# Changing a minibinder against an archaeal MCM winged-helix domain

The target is an MCM winged-helix domain-containing protein from a Candidatus Bathyarchaeota archaeon, and the sequence used may represent a single domain. Its binding site spans helices and loops, with a nonpolar patch flanked by charged side chains.

Target sequence: MKKSLEQVGIDLASGKFDIDILMTGKPKSVRDKLQVLISIIVEAEKTVGMIREGALYERLETEYDIQKMEASNLLNQLIKDGMIYSPRPGYFKKT

Starting binder, 64 residues: QNEHSSFSLKELEGYEDQALELIAEAEAEIAAAGGSPDTPALERELREYKRNLRRVRRYIRRAQ

Structure prediction before any mutation:
């Protein structure tokens, strides 16, 4: 099932995946990787209220082939941008 | 109906452990607060964590 390129572009800010993910199953660009990270945090928030850092890294590595060091850098970028925050040490939520 | 999770059983079991840890931490914080003005907010967090634990356990049951 493919979305139109216009709809994929519109969904980026909402945490939906862009065309690279749809065509390859894995994000390539930093922006795509950030969107994947945000979407995992949002989905976990619906399930358990916030996500533990280790659980986030595990999913990024196993499902999206994003290694822990890169995931940590992306996580820090989202924190600096104010897109996510840590309500308790080692846990994250969407702002 | 959105009663199932997109997370694996292993991930859901990790979320259960997380919820149990948050509950234990919140209970310790409430005990340490000793009835201070912060206590109602801590109790609200504890209720939220308990709701999350029930949700995670429901998803675990449906995944089995």
């Amino acid at each position: 099932m493919k979305k139109s390129l216009e709809q994929v572009g519109i969904d980026l800010a909402s945490g939906k995946f862009d065309i690279d993910i749809l065509m390859t199953g894995k994000p390539k660009s930093v922006r795509d990787k950030l969107q994947v990270l945000i979407s995992i945090i949002v989905e976990a928030e619906k399930t358990v209220g916030m996500i533990r850092e280790g659980a986030l890294y595990e999913r990024l590595e196993t499902e999206y082939d994003i290694q822990k060091m890169e995931a940590s850098n992306l996580l820090n970028q989202l924190i600096k941008d104010g897109m996510i925050y840590s309500p308790r040490p080692g846990y994250f939520k969407k702002t | 109906q959105n009663e199932h999770s997109s997370f694996s059983l292993k991930e859901l079991e990790g979320y259960e452990d997380q919820a149990l840890e948050l509950i234990a931490e919140a209970e310790a914080e409430i005990a340490a607060a000793g009835g201070s003005p912060d206590t109602p907010a801590l109790e609200r967090e504890l209720r939220e964590y308990k709701r999350n634990l029930r949700r995670v356990r429901r998803y675990i049951r449906r995944a089995q």

The binder lays two helices against target Thr47, Val48, Met50 and Ile51, while its glutamates pair with target Arg52, Arg59 and Arg88. All structures and effects on binding are computed estimates, untested by experiment. Each candidate is made by changing the incumbent, the best binder so far.

## Glu45→Ile

The modeled complex suggests that Glu45→Ile greatly loosens binding relative to the starting design. Binder Glu45, on the second helix, forms a salt bridge with target Arg88. Isoleucine cannot pair with that charge, which may explain why the candidate has no reliable placement on the target.

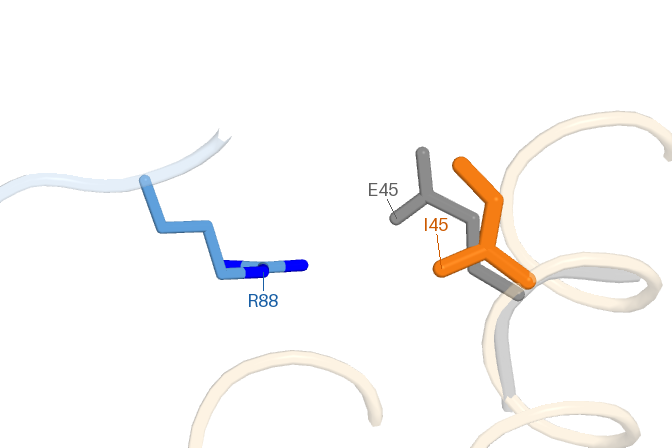
Glu45→Ile is overlaid on the earlier pose near target Arg88, with the old side chain gray, the new one orange and the target blue. Each close-up shows one of several predicted models, with close polar atoms joined by dashes; the description keeps to bonds found in a majority of the models.

## Phe7→Ile/Glu29→Ala

Given Phe7→Ile/Glu29→Ala, the binder is predicted to bind about as well as before. In a binder loop, Phe7 lies against target Glu43, Ala44 and Arg59, whereas isoleucine reaches only Glu43. On the first helix, Ala29 gives up a salt bridge to target Arg88. Binder Tyr15 gains a hydrogen bond to target Glu43, but binder Glu11 approaches the like charges of target Glu43 and Glu63. The lost contacts seem dispensable here, and the incumbent stays.

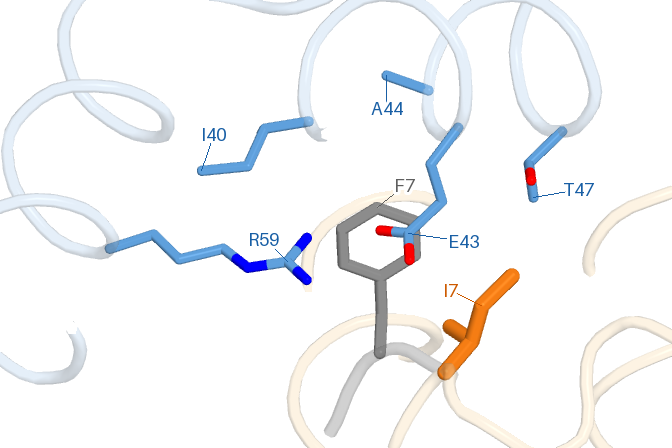
Phe7→Ile is shown with target Glu43, Ala44 and Arg59.

## Ala26→Glu/Arg55→Gln

The binder with Ala26→Glu/Arg55→Gln is expected to bind far less avidly than the incumbent. Binder Ala26, on the first helix, has no lasting target contact, while Arg55, on the second, rests against target Thr47 and hydrogen-bonds to its backbone. No convincing complex emerges. Glutamine's shorter reach or the added negative charge could be responsible.

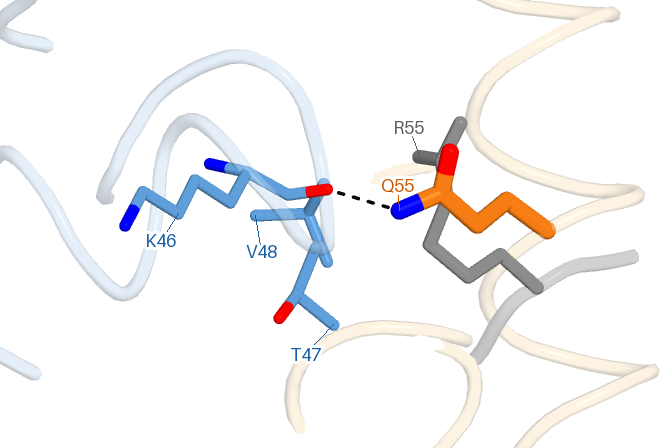
Arg55→Gln is shown with target Lys46, Thr47 and Val48.

## Gln18→Met

The modeled complex suggests that Gln18→Met loosens binding sharply. From the binder's first helix, Gln18 touches target Val48, Arg52 and Tyr91 and hydrogen-bonds to the backbone of target Met50 and Arg52. With methionine, the binder's position is uncertain. A nonpolar side chain probably leaves polar groups on this target loop without a partner.

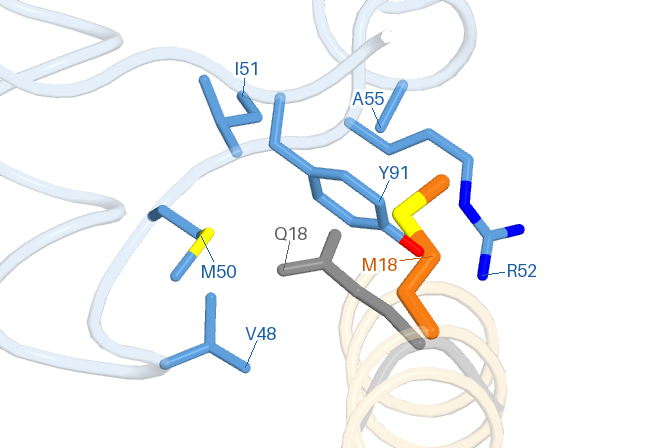
Gln18→Met is overlaid on the earlier pose beside target Met50, Arg52 and Tyr91.

## Tyr15→Asp

If the binder is given Tyr15→Asp, it is predicted to bind much worse. Tyr15, on its first helix, covers target Val48 and Ile51, and without it the candidate finds no dependable fit. Aspartate is short, charged and costly to remove from water, so it presumably suits this hydrophobic surface poorly.

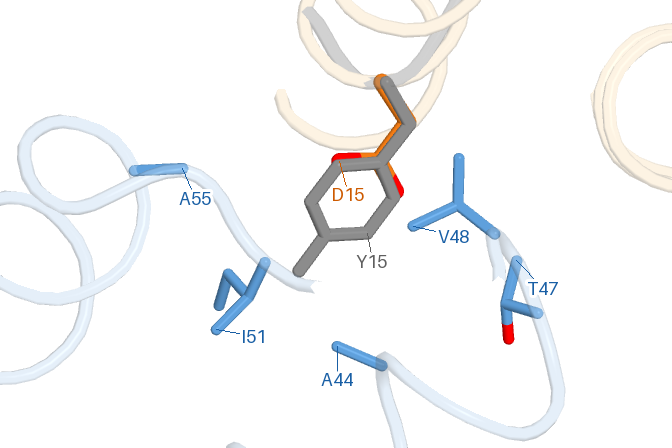
Tyr15→Asp is overlaid on the earlier pose beside target Val48 and Ile51.

## His4→Gln/Tyr49→Phe

The binder with His4→Gln/Tyr49→Phe is expected to bind more avidly than the incumbent. Its loop position 4 makes no steady contact before or after. On its second helix, Tyr49 touches target Met50 and hydrogen-bonds to target Arg88, whereas Phe49 packs against both. Removing the hydroxyl may let the ring settle along the arginine, although neither change is tested alone. Both carry forward in the new incumbent.

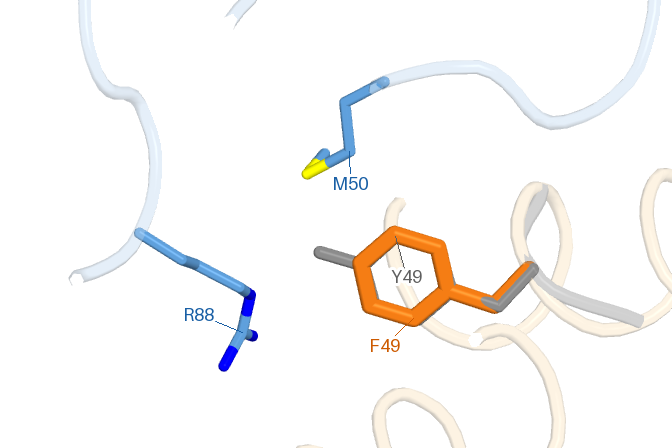
Tyr49→Phe is shown with target Met50 and Arg88.

## Leu22→Glu

The prediction for Leu22→Glu is much looser binding than the new incumbent's. Leu22, on the binder's first helix, nestles against target Met50 and Tyr91. Glutamate yields no trustworthy complex, probably because it puts a charge against nonpolar surfaces, even with target Arg88 nearby.

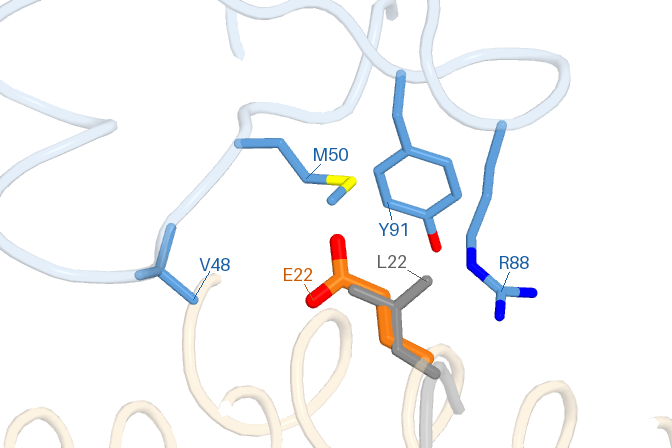
Leu22→Glu is overlaid on the earlier pose near target Met50, Arg88 and Tyr91.

## Leu22→Gly

Given Leu22→Gly, the binder is predicted to bind far worse. Glycine offers target Met50 and Tyr91 no side chain, and the binding arrangement becomes unclear. Lost packing is a plausible cause, as is glycine's tendency to destabilize helices.

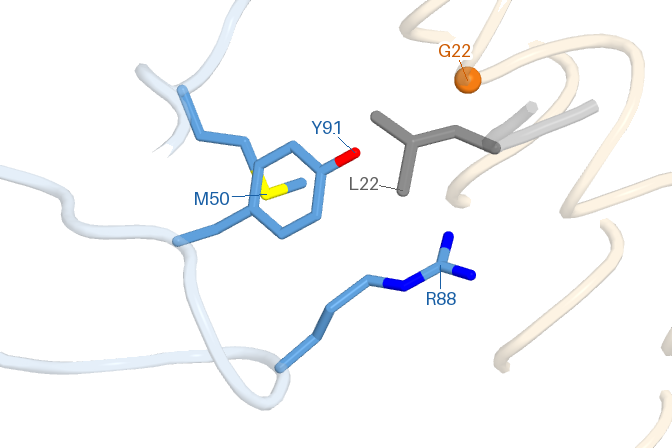
Leu22→Gly is shown with target Met50, Arg88 and Tyr91.

## Gln4→His/Leu22→Phe

The binder with Gln4→His/Leu22→Phe is expected to bind much less avidly than the incumbent. It cannot be placed with confidence. Binder Gln4 has no steady contact to lose, so suspicion falls on position 22, without proof. Phenylalanine is hydrophobic, but its rigid ring may not fit where leucine meets target Met50 and Tyr91.

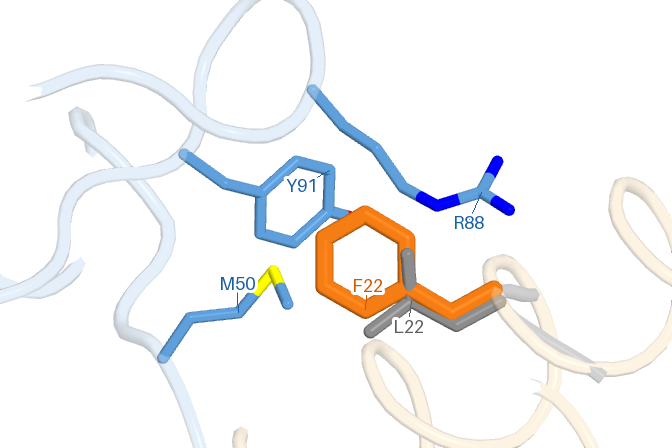
Leu22→Phe is overlaid on the earlier pose near target Met50, Arg88 and Tyr91.

## Gln18→Glu/Glu21→Met

Modeling suggests that Gln18→Glu/Glu21→Met greatly weakens binding. In the incumbent, Gln18 hydrogen-bonds to the target backbone, and its helix neighbor Glu21 forms a salt bridge with target Arg52 and a hydrogen bond with target Tyr91. Glutamate lacks glutamine's hydrogen-bond donor, and methionine carries no charge. Either loss could explain why no well-defined complex results.

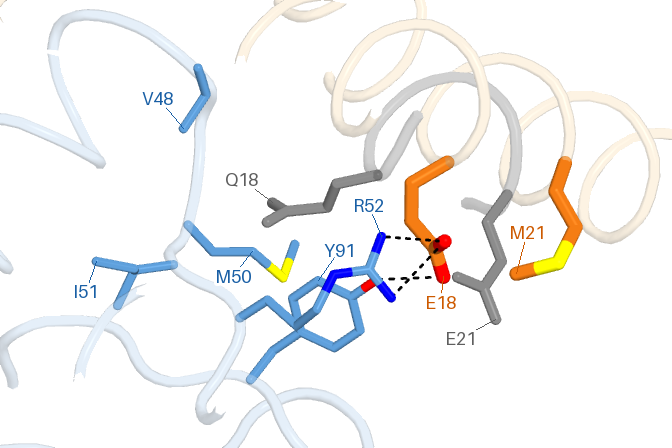
Gln18→Glu/Glu21→Met is shown with target Met50, Arg52 and Tyr91.

## Phe49→Gln

With Phe49→Gln, the binder is predicted to bind much worse. The ring that lies against target Met50 and Arg88 gives way to a flexible amide, and the candidate has no settled orientation. This part of the site appears to favor a broad aromatic surface.

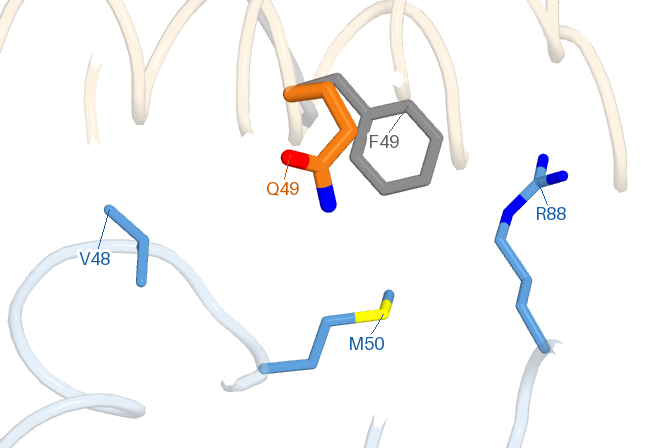
Phe49→Gln is shown with target Val48, Met50 and Arg88.

## Asp38→Lys

The binder with Asp38→Lys is expected to bind about as avidly as the incumbent. Neither side chain at this second-helix position keeps contact with the target, which probably explains why reversing the charge matters so little. The change is not kept.

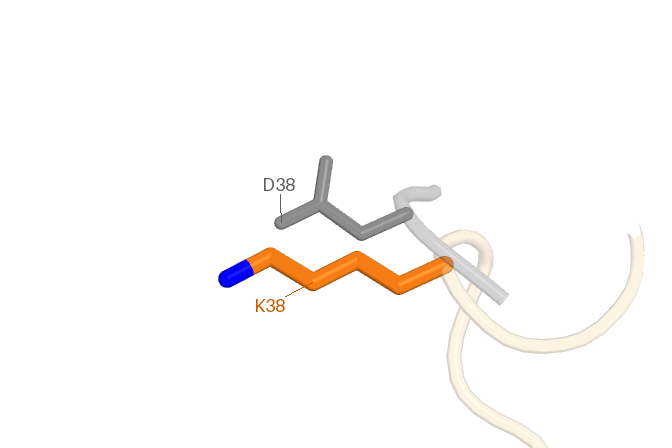
Asp38→Lys is shown with no target residue close enough to draw.

## Gln18→Asp

The modeled complex suggests that Gln18→Asp greatly tightens binding. Binder Gln18 touches target Val48, Ile51, Arg52 and Tyr91 and hydrogen-bonds to the loop backbone. Aspartate keeps only the packing against Arg52 and Tyr91, but adds a salt bridge to that arginine. Elsewhere, binder Glu48 pairs with target Lys93, and binder Arg55 trades packing against target Thr47 for a hydrogen bond to the backbone of target Lys46.

A short, well-placed carboxylate, together with these adjustments, seems to outweigh the lost contacts. This candidate becomes the incumbent.

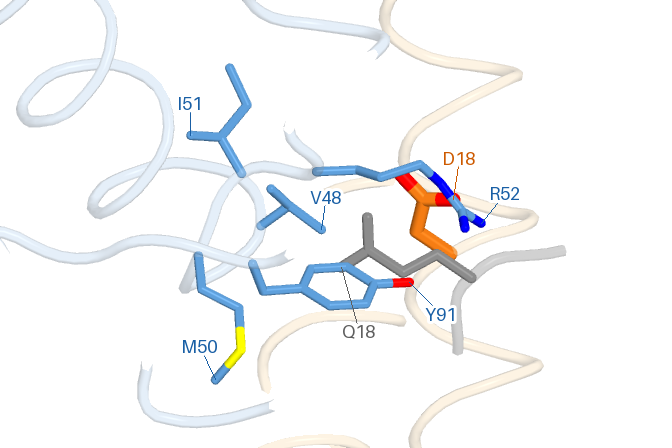
Gln18→Asp is shown with target Met50, Arg52 and Tyr91.

## Tyr15→Phe

If the binder is given Tyr15→Phe, it is predicted to bind better. The ring stays against target Val48 and Ile51 and now also meets target Thr47. Without a hydroxyl to accommodate, it may sit more comfortably on this largely nonpolar patch. Phe15 joins the incumbent.

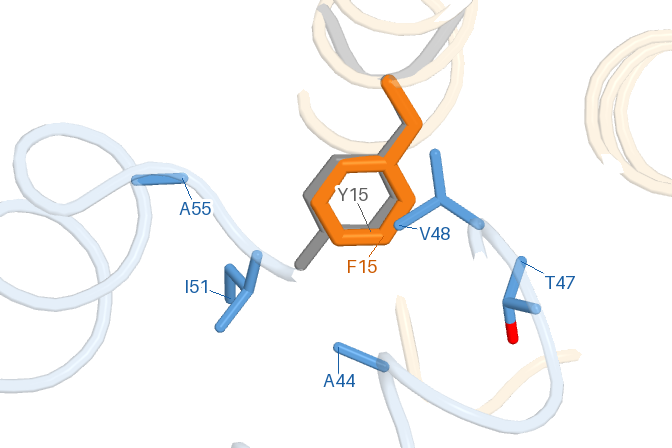
Tyr15→Phe is shown with target Thr47, Val48 and Ile51.

## Leu22→Trp/Asn52→Leu

The binder with Leu22→Trp/Asn52→Leu is expected to bind far less avidly than the incumbent. No credible bound arrangement appears. Tryptophan may crowd target Met50 and Tyr91, where leucine fits. On the binder's second helix, Asn52 touches target Val48 and hydrogen-bonds to its backbone, a bond that leucine's side chain cannot make. The two effects cannot be separated.

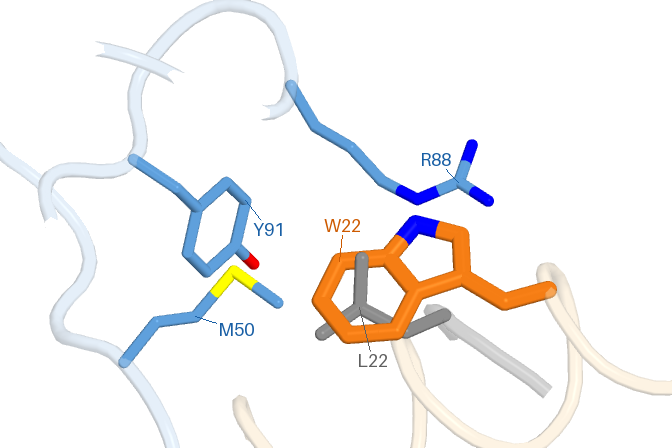
Leu22→Trp is shown with target Met50, Arg88 and Tyr91.

## Phe15→Ile

The modeled complex suggests that Phe15→Ile loosens binding sharply. Where phenylalanine spans target Thr47, Val48 and Ile51, isoleucine reaches only Val48. Binder Leu22 also loses target Met50, and binder Val56 loses target Thr47. New contacts from binder Ser6, Phe7 and Arg55, to target Arg59, Ile51 and Thr47 respectively, apparently fail to compensate. The ring's shape seems to matter as well as its hydrophobicity.

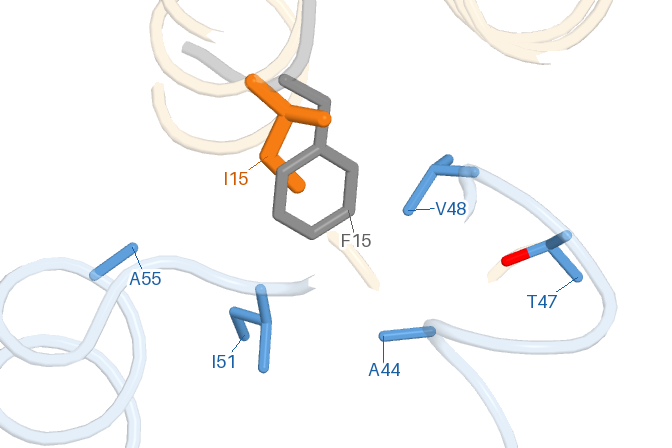
Phe15→Ile is shown with target Thr47, Val48 and Ile51.

## Asp18→Glu/Glu25→Trp

Given Asp18→Glu/Glu25→Trp, the binder is predicted to bind much worse. Binder Glu18 still touches target Arg52 and Tyr91 but lacks the salt bridge, perhaps because its extra methylene misplaces the charge. Farther along the first helix, Trp25 replaces a salt bridge to target Arg88 with packing. Binder Glu29 and Phe49 also lose hold of that arginine, while binder Arg55 regains packing against target Thr47. Disrupted charge pairing is a plausible cause, and either change may contribute. The incumbent stands.

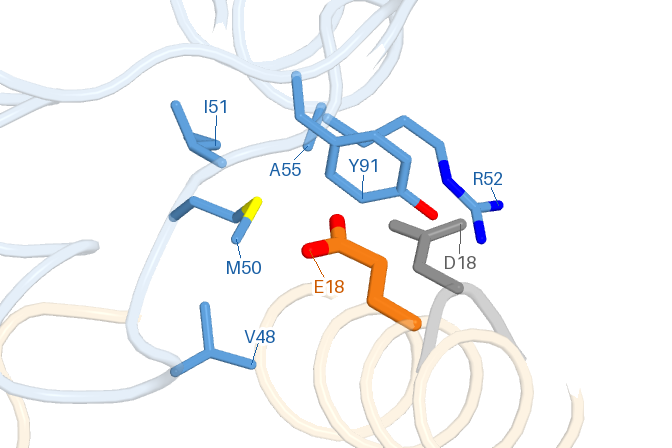
Asp18→Glu is shown with target Met50, Arg52 and Tyr91.

## His4→Gln/Tyr15→Phe/Gln18→Asp/Tyr49→Phe

The best design overall combines these four changes. Its interface is modeled with confidence, and it is predicted to bind far better than the starting design.

Final sequence: QNEQSSFSLKELEGFEDDALELIAEAEAEIAAAGGSPDTPALERELREFKRNLRRVRRYIRRAQ

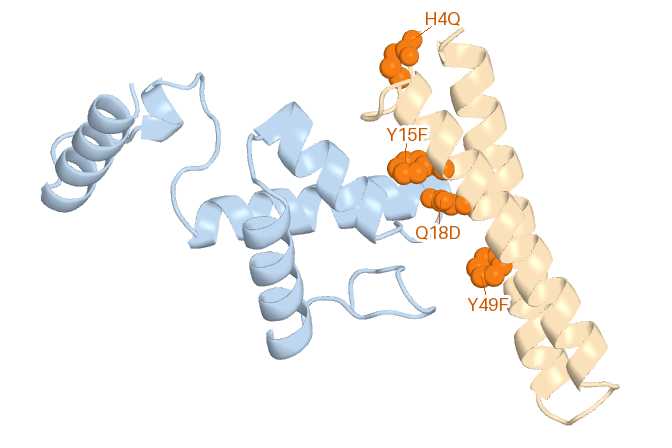
The final complex shows the target in pale blue and the binder in pale orange, with side chains that differ from the start as orange spheres.

## What this target wants from a binder

The predictions favor a closely fitted hydrophobic center. Phenylalanine at binder position 15 covers target Thr47, Val48 and Ile51, leucine at 22 meets target Met50 and Tyr91, and phenylalanine at 49 lies against target Met50 and Arg88.

Around that center, they favor acids facing the target's basic residues, most clearly aspartate at binder position 18 for target Arg52. Binder Glu25, Glu29 and Glu45 pair with target Arg88, and of these Glu45 appears important and Glu29 dispensable. Binder Asn52 and Arg55 supply hydrogen bonds to the target backbone, although their individual value is untested.

The predictions argue against replacing the rings at binder positions 15 and 49 with smaller or polar side chains, and against nonpolar residues at 18 or 45. At 22, they disfavor a negative charge, the loss of the side chain and probably a bulky ring.